Nanobody substitutions against a valyl-tRNA synthetase tRNA-binding arm

The target was the valyl-tRNA synthetase tRNA-binding arm domain-containing protein from Bacterioplanoides.

Target sequence: MAATIDAPQSGTEQSQNDQITQLEQEIQRISNKLSNSGYVSKAPAAAIEKERIRLEKFEQSLKTLRERQAS

Starting nanobody, numbered sequentially along the chain: QVQLQESGGGLVQAGGSLRLSCTASGRTSSIFSTGWFRQAPGKEREFVATVSRFTRVTDYADSVKGRFTISRDNAKNTVYLQMNSLKPEDTAVYYCAAQVNYGRFLPSSVDYWGQGTQVTVSS

Predicted structure:
């Protein structure tokens, strides 16, 4: 167990708004990929499923963050 | 290039149930999210429910949680809204809505609208 300092360092800073923005960008990127017929027709089924699983995890994470902000 | 057709609306007594259907035709591969909005007379169109095309992630307006269930049949290009325990306050025109890009499911982000189906809940 290595102790890691989570405080912002060297100009790097994370906030819930930054996390939401990053999730939205990743969701959009994966969504664009899965809607692209060129990708979907060429990629192995396993790769497409991995992208779908990643998308679902990101969508759920975003939903949870937005629910906590609303409360 | 996407057409959305709702069906299943009607008149029902309070406490009753209805199931709405929304079938998409055309270039349906471009859709990322499909869902429902509703509009009562004199009110703004409000979000009801949405479901992701590629995942099973759903979301609901607080006013319908526990009573309404959205589901998707990808083979039929159809999204369903099962409405249980209906109240007079649920009376509205229900619109199927689809968006091409993922984001908050807001009227301004909707790319395709259905024509709407009337749901009337009598007391």
């Amino acid at each position: 167990m290595a102790a890691t300092i989570d405080a912002p360092q060297s100009g790097t800073e994370q906030s819930q708004n930054d996390q939401i923005t990053q999730l939205e960008q990743e969701i959009q990127r994966i969504s664009n990929k899965l809607s692209n017929s060129g990708y979907v027709s060429k990629a192995p089924a396993a790769a497409i499923e991995k992208e779908r699983i990643r998308l679902e995890k990101f969508e759920q994470s975003l939903k949870t963050l937005r629910e906590r902000q609303a409360s | 290039q996407v057409q959305l057709q709702e069906s299943g609306g009607g008149l029902v007594q309070a406490g009753g149930s209805l199931r709405l259907s929304c079938t998409a035709s055309g270039r349906t591969s471009s859709i990322f999210s499909t869902g429902w909005f509703r509009q009562a007379p004199g009110k703004e169109r409000e979000f009801v429910a949405t479901v992701s095309r590629f995942t099973r992630v759903t979301d609901y307006a607080d006013s319908v949680k526990g009573r309404f269930t959205i589901s998707r049949d990808n083979a039929k290009n159809t999204v369903y809204l099962q409405m249980n325990s209906l109240k007079p306050e649920d009376t509205a025109v229900y619109y199927c809505a689809a968006q091409v890009n993922y984001g908050r499911f807001l009227p301004s982000s909707v790319d395709y609208w259905g024509q709407g189906t009337q749901v009337t809940v009598s007391s």

All structures and binding effects here came from computation, and none was measured.

The first step was Ser52Arg in CDR2, and predicted affinity fell sharply relative to the template (the best design so far, here the starting one). Serine had hydrogen bonded to target Glu59, whereas the variant could not be placed reliably on the target. Arginine might seem a natural partner for glutamate, but perhaps its charged tip could not be positioned usefully from here.

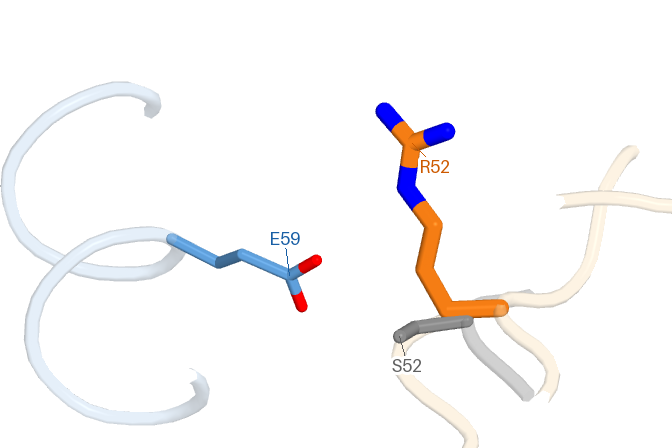
Ser52Arg beside target Glu59, with the old side chain gray, the new one orange and the target blue. These views use one predicted model apiece and draw its polar contacts as dashes; the text counts only contacts that most of the models share.

The predicted outcome for Thr55Pro was a large loss. Threonine had rested against target Leu55, Glu56 and Glu59 and hydrogen bonded to Glu59; with proline, no convincing complex emerged. Proline lacks the hydroxyl and restricts the backbone, and either change could have disturbed CDR2.

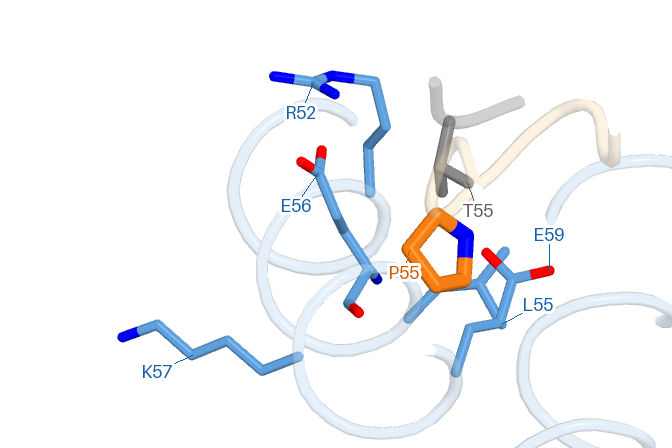
Thr55Pro overlaid on the template's pose, near target Leu55, Glu56 and Glu59.

When Arg56Tyr and Arg104Gln were introduced together, modelled binding stayed about the same, and neither was kept. In CDR2, Arg56 had only grazed target Glu56, and tyrosine found no lasting partner. In CDR3, glutamine still lay against target Arg66 without arginine's like charge, and binder Phe32 picked up target Glu59. Relieving the apparent repulsion brought no net benefit in this pair.

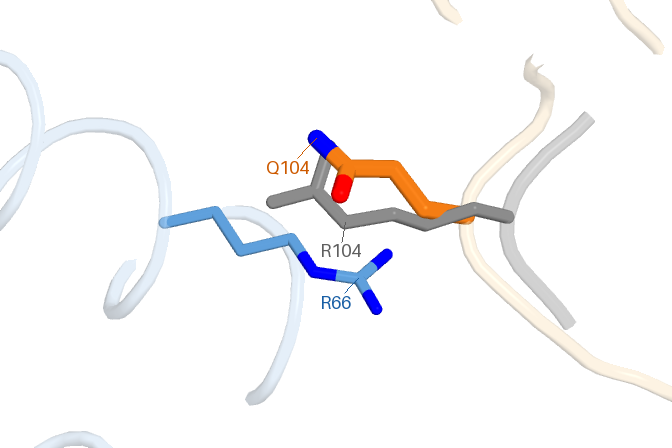
Arg104Gln beside target Arg66.

Bearing Thr55Tyr, the binder was predicted to bind far less strongly, and its placement became uncertain. A large ring probably could not fit where threonine had nestled among target Leu55, Glu56 and Glu59, and its hydroxyl would sit too far out to copy the bond to Glu59.

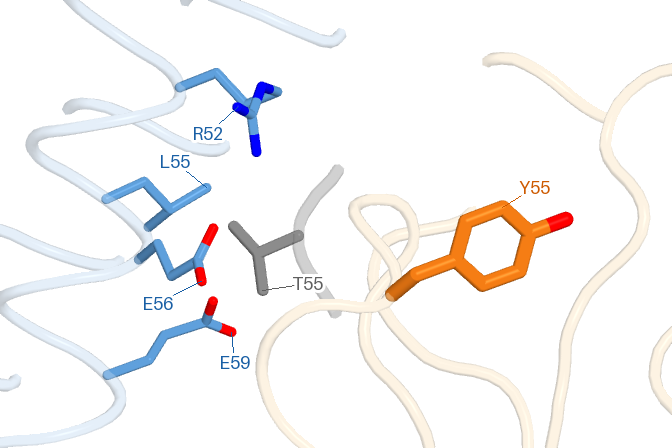
Thr55Tyr overlaid on the template's pose, near target Leu55, Glu56 and Glu59.

With Phe32Leu and Phe54Pro, the binder was expected to bind much worse. Binder Phe32 in CDR1 had touched target Ser31, while binder Phe54 in CDR2 had covered target Leu34, Ser35 and Leu55. The variant had no dependable binding mode. Uncovering those hydrophobic leucines was a plausible cause, though the two substitutions could not be judged separately.

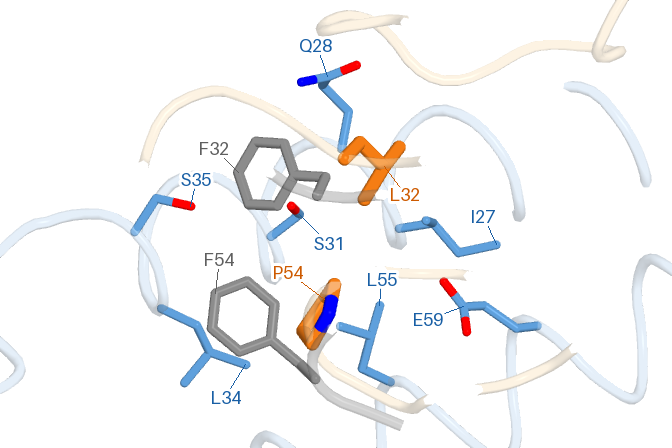
Phe54Pro and Phe32Leu with target Ser31, Leu34, Ser35 and Leu55.

Incorporating Ser29Asn and Phe54Gly greatly reduced predicted affinity and left no credible complex. Binder Ser29 in CDR1 had merely brushed target Ser35, whereas glycine removed the entire ring from target Leu34 and Leu55. That made position 54 the likelier culprit, without clearing the asparagine.

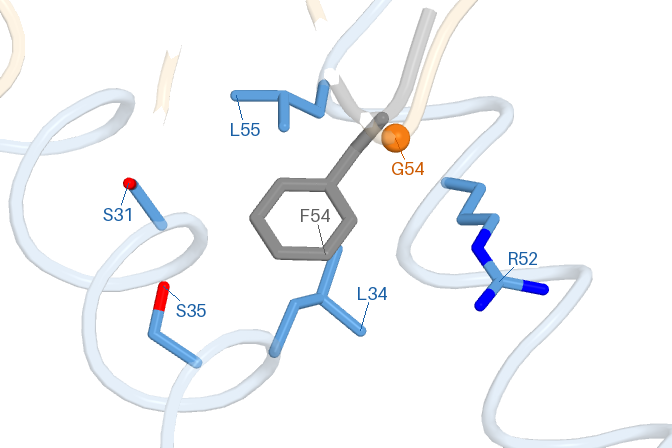
Phe54Gly with target Leu34, Ser35 and Leu55.

For the variant with Phe54Tyr and Thr55Ile, computed affinity fell steeply, and no trustworthy arrangement was found. The pair added a hydroxyl to the ring on the target's leucines and removed the one bonded to target Glu59. Either could have hurt, however modest the changes looked.

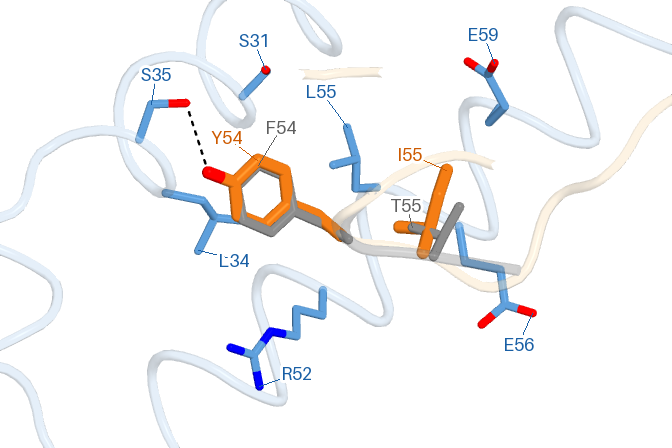
Thr55Ile and Phe54Tyr with target Leu34, Leu55, Glu56 and Glu59.

The predicted outcome for Val57Ile in CDR2 was a wash, so valine stayed. Isoleucine retained the contacts with target Glu56 and Glu59 and reached Gln60 too, while a backbone hydrogen bond appeared between binder Phe54 and target Arg52. There seemed to be room for another carbon but little reward for it.

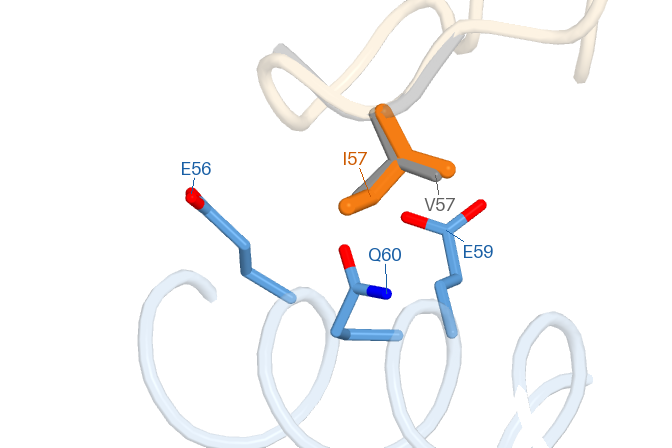
Val57Ile with target Glu56, Glu59 and Gln60.

When Thr55Val was introduced, modelled binding weakened. Valine still sat against target Leu55 and Glu56 but lost both the contact and the hydrogen bond with Glu59. A new backbone bond between binder Phe54 and target Arg52 did not compensate. Valine is nearly threonine's shape, with a methyl in place of the hydroxyl, so this step suggested that the hydroxyl itself mattered.

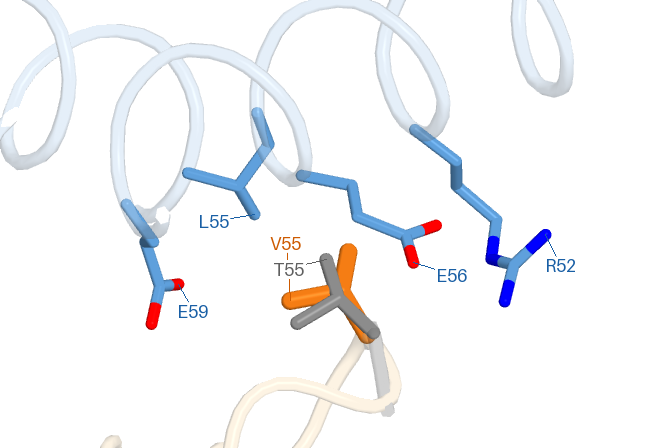
Thr55Val with target Leu55, Glu56 and Glu59.

Bearing Tyr102Pro in CDR3, the binder was predicted to bind more strongly, and it became the template. Tyrosine had leaned on target Ile27 and Leu62, with a backbone hydrogen bond to Gln28. Proline lay against target Glu24 and Ile27, with a backbone bond to Arg66. In CDR1, Ser29 gained a backbone bond to target Ser35, and Phe32 reached target Glu59. Proline may have held the loop in a shape that seated the whole binder better.

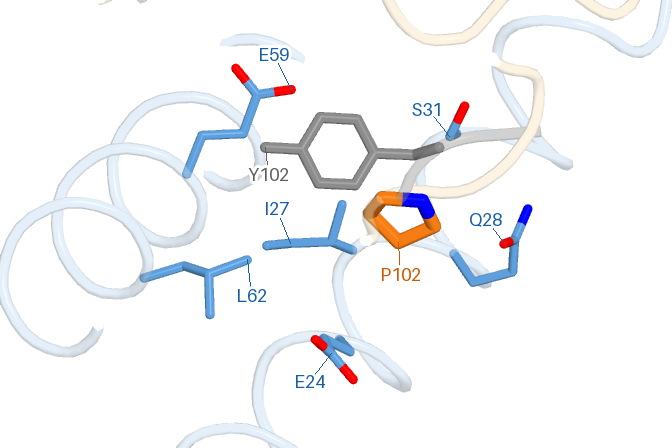
Tyr102Pro with target Glu24, Ile27, Gln28 and Leu62.

With Asn101Ser and Arg104Trp, the binder was expected to bind worse than the new template. Binder position 101 only skimmed target Gln28 either way. Tryptophan stayed against target Arg66 but lacked the hydrogen bond that arginine now made to that residue's backbone, which may have contributed to the pair's loss.

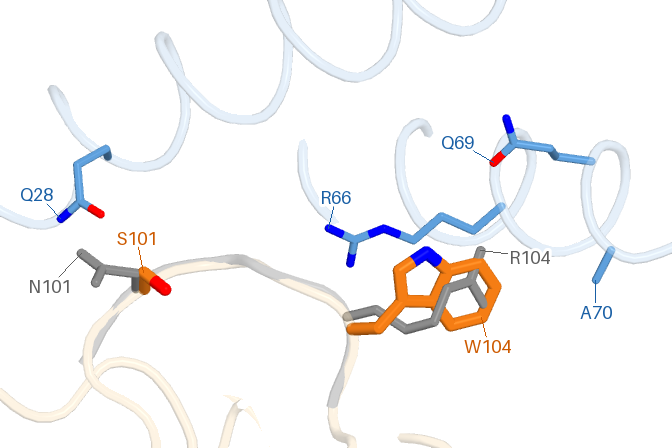
Arg104Trp and Asn101Ser with target Gln28, Arg66 and Gln69.

Incorporating Ser52Tyr and Gly103Tyr did not appreciably alter predicted affinity, and the pair was dropped. Binder Tyr52 rested on target Glu59 in place of serine's hydrogen bond, and binder Tyr103 met target Glu24, which glycine had hardly reached. Binder Arg53 also bonded to target Ser35. Gains and losses may have cancelled, but a ring evidently fitted at position 52, so bulk alone was unlikely to explain the earlier arginine result.

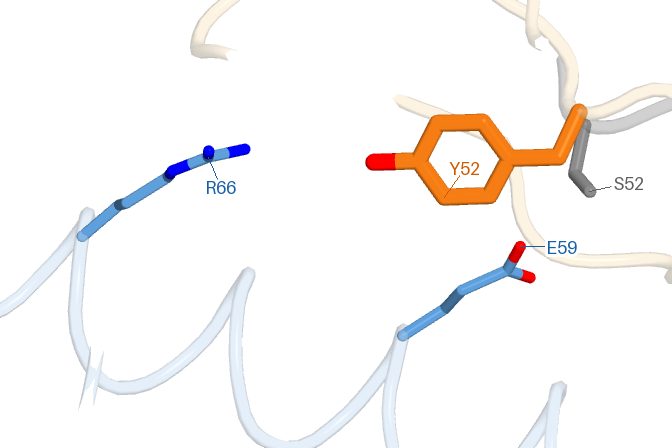
Ser52Tyr with target Glu59 and Arg66.

For the variant with Phe32Ile and Arg104Tyr, computed affinity stayed level and the template stood. Isoleucine kept target Ser31 but gave up phenylalanine's contacts with target Ile27 and Glu59. Tyrosine remained against target Arg66, exchanging the bond to its backbone for one to target Gln69, and binder Arg56 settled onto target Glu56. These new contacts may have offset the lost ones.

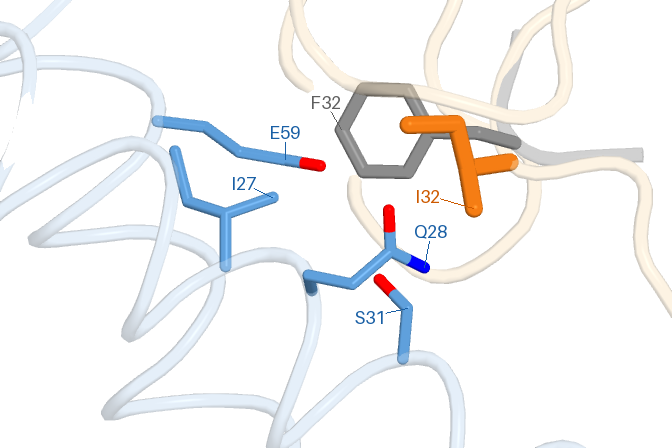
Phe32Ile with target Ile27, Ser31 and Glu59.

The predicted outcome for Pro102Tyr with Arg104Gly was a loss. The restored tyrosine looked well connected, touching target Glu24, Ile27 and Leu62 and hydrogen bonding with Gln28 and Arg66. Glycine, however, surrendered nearly all of arginine's hold on target Arg66. The result fitted the earlier preference for proline, although either substitution could have been responsible.

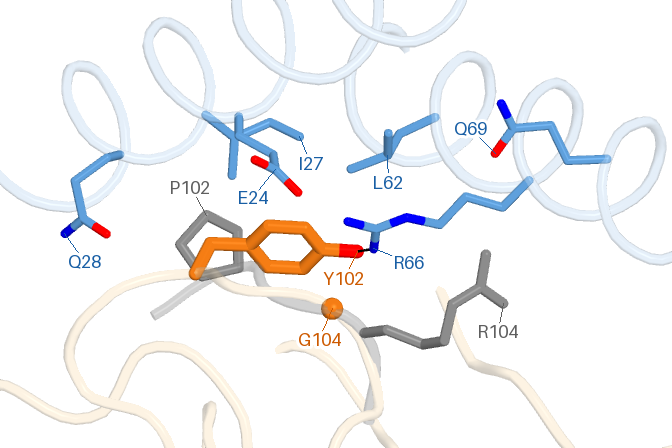
Pro102Tyr and Arg104Gly with target Glu24, Ile27, Gln28, Leu62 and Arg66.

When Arg104Asp was introduced, modelled binding weakened drastically, with no settled placement on the target. An acid near target Arg66 might have looked attractive on charge alone. Aspartate is short, though, and probably could not reproduce the way arginine lay against that residue and reached its backbone.

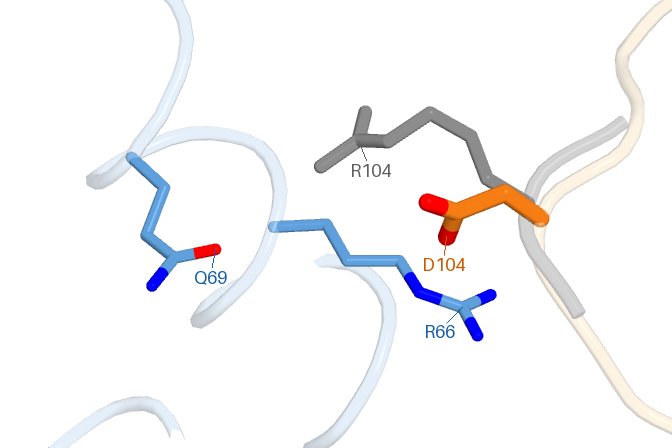
Arg104Asp overlaid on the template's pose, near target Arg66 and Gln69.

Bearing Gly103Arg in CDR3, the binder was predicted to bind more strongly, and the substitution joined the template. Like glycine, arginine made only glancing contact with target Glu24 and Arg66, so its own contacts did not explain the gain. Binder Arg56 came to rest on target Glu56, hinting at an indirect effect.

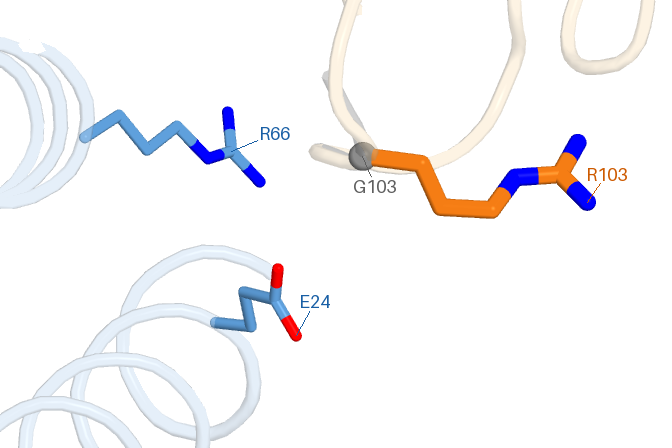
Gly103Arg with target Glu24 and Arg66.

With Phe54His and Val100Lys, the binder was expected to bind better, and both were carried forward. Histidine preserved phenylalanine's contacts with target Ser31, Leu34, Ser35 and Leu55 and added a hydrogen bond to Ser35. Position 100 in CDR3 scarcely met target Gln28 before or after. A polar ring plausibly suited this mixed patch of leucines and serines, but the lysine's share was unknown.

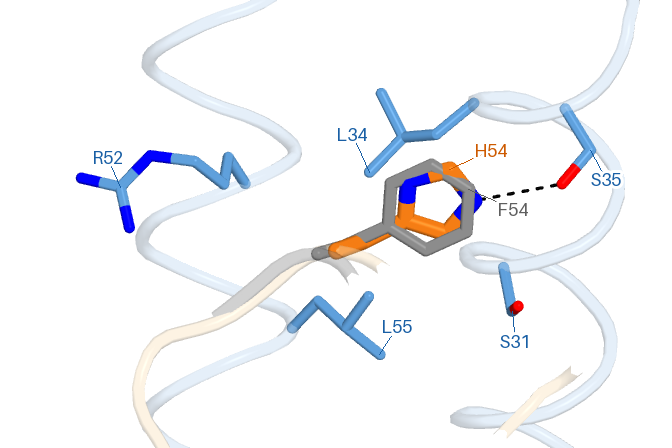
Phe54His with target Ser31, Leu34, Ser35 and Leu55.

Incorporating Arg104Phe severely reduced predicted affinity. Arginine had lain against target Arg66 despite their like charges, and the variant yielded no reliable structure for the complex. Glutamine and tyrosine had been tolerated here, so the lack of a polar tip may have mattered, though those were paired substitutions on earlier templates.

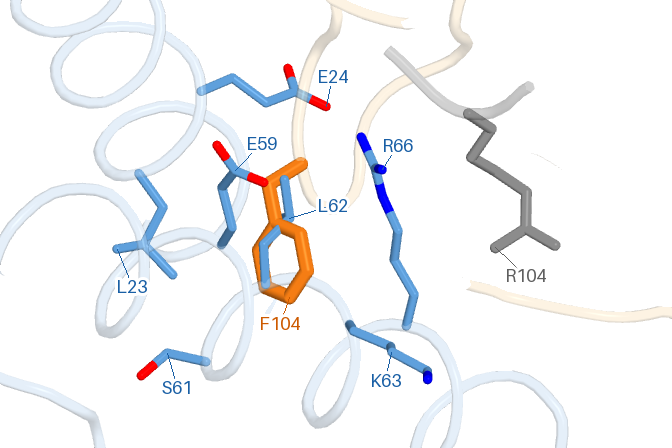
Arg104Phe overlaid on the template's pose, near target Leu62, Lys63 and Arg66.

For the Thr58Asp variant, computed affinity stayed level, and threonine was retained. This CDR2 position bonded to target Lys63 through the backbone in both cases, which may be why the side chain mattered little. No salt bridge appeared, and binder His54 lost its close packing with target Ser35.

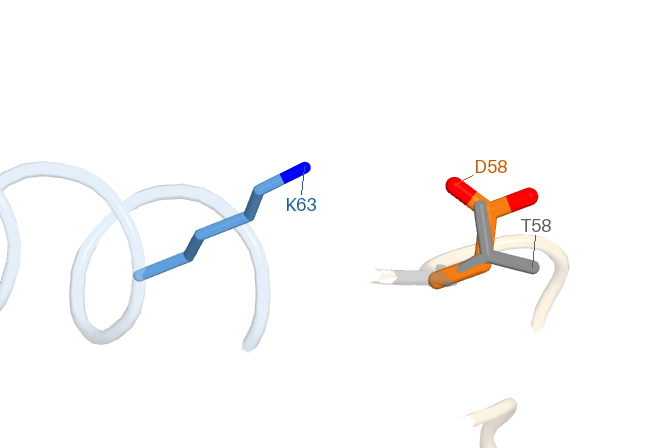
Thr58Asp beside target Lys63.

The best design overall combined Phe54His, Val100Lys, Tyr102Pro and Gly103Arg. It was predicted to bind far better than the starting nanobody, with a confidently modelled interface.

Final sequence: QVQLQESGGGLVQAGGSLRLSCTASGRTSSIFSTGWFRQAPGKEREFVATVSRHTRVTDYADSVKGRFTISRDNAKNTVYLQMNSLKPEDTAVYYCAAQKNPRRFLPSSVDYWGQGTQVTVSS

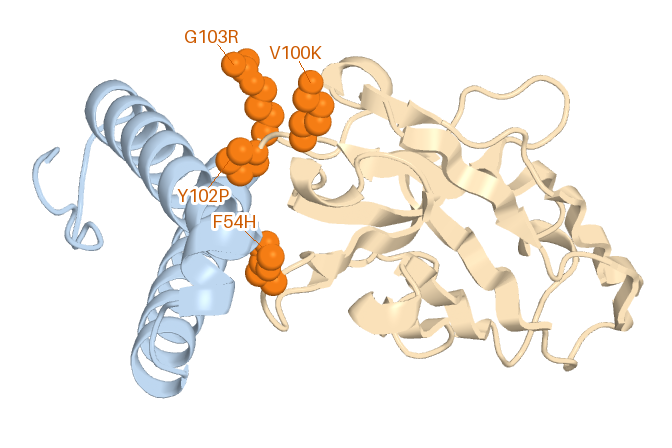
The final complex, with the target pale blue, the binder pale orange and side chains that differ from the start as orange spheres.

Against this helical surface, the predictions favored a binder anchored by CDR2. That meant threonine at 55, compact and able to hydrogen bond to target Glu59, and a ring at 54 over target Leu34 and Leu55, with histidine also bonding to target Ser35. Binder Phe32, Ser52 and Val57 supported the hold on target Glu59, and binder Arg56 formed a salt bridge with target Glu56. In CDR3, they favored proline at 102 against target Glu24 and Ile27, arginine at 103, and a long side chain with a polar tip at 104 against target Arg66. Histidine at 54 and lysine at 100 were supported only as a pair.

The predictions argued against proline, tyrosine or valine at binder position 55, against phenylalanine at 104 and, from paired substitutions, against removing the ring at 54 or combining Phe54Tyr with Thr55Ile. They also discouraged choosing residues by opposite charge alone, since Ser52Arg and Arg104Asp both brought large predicted losses.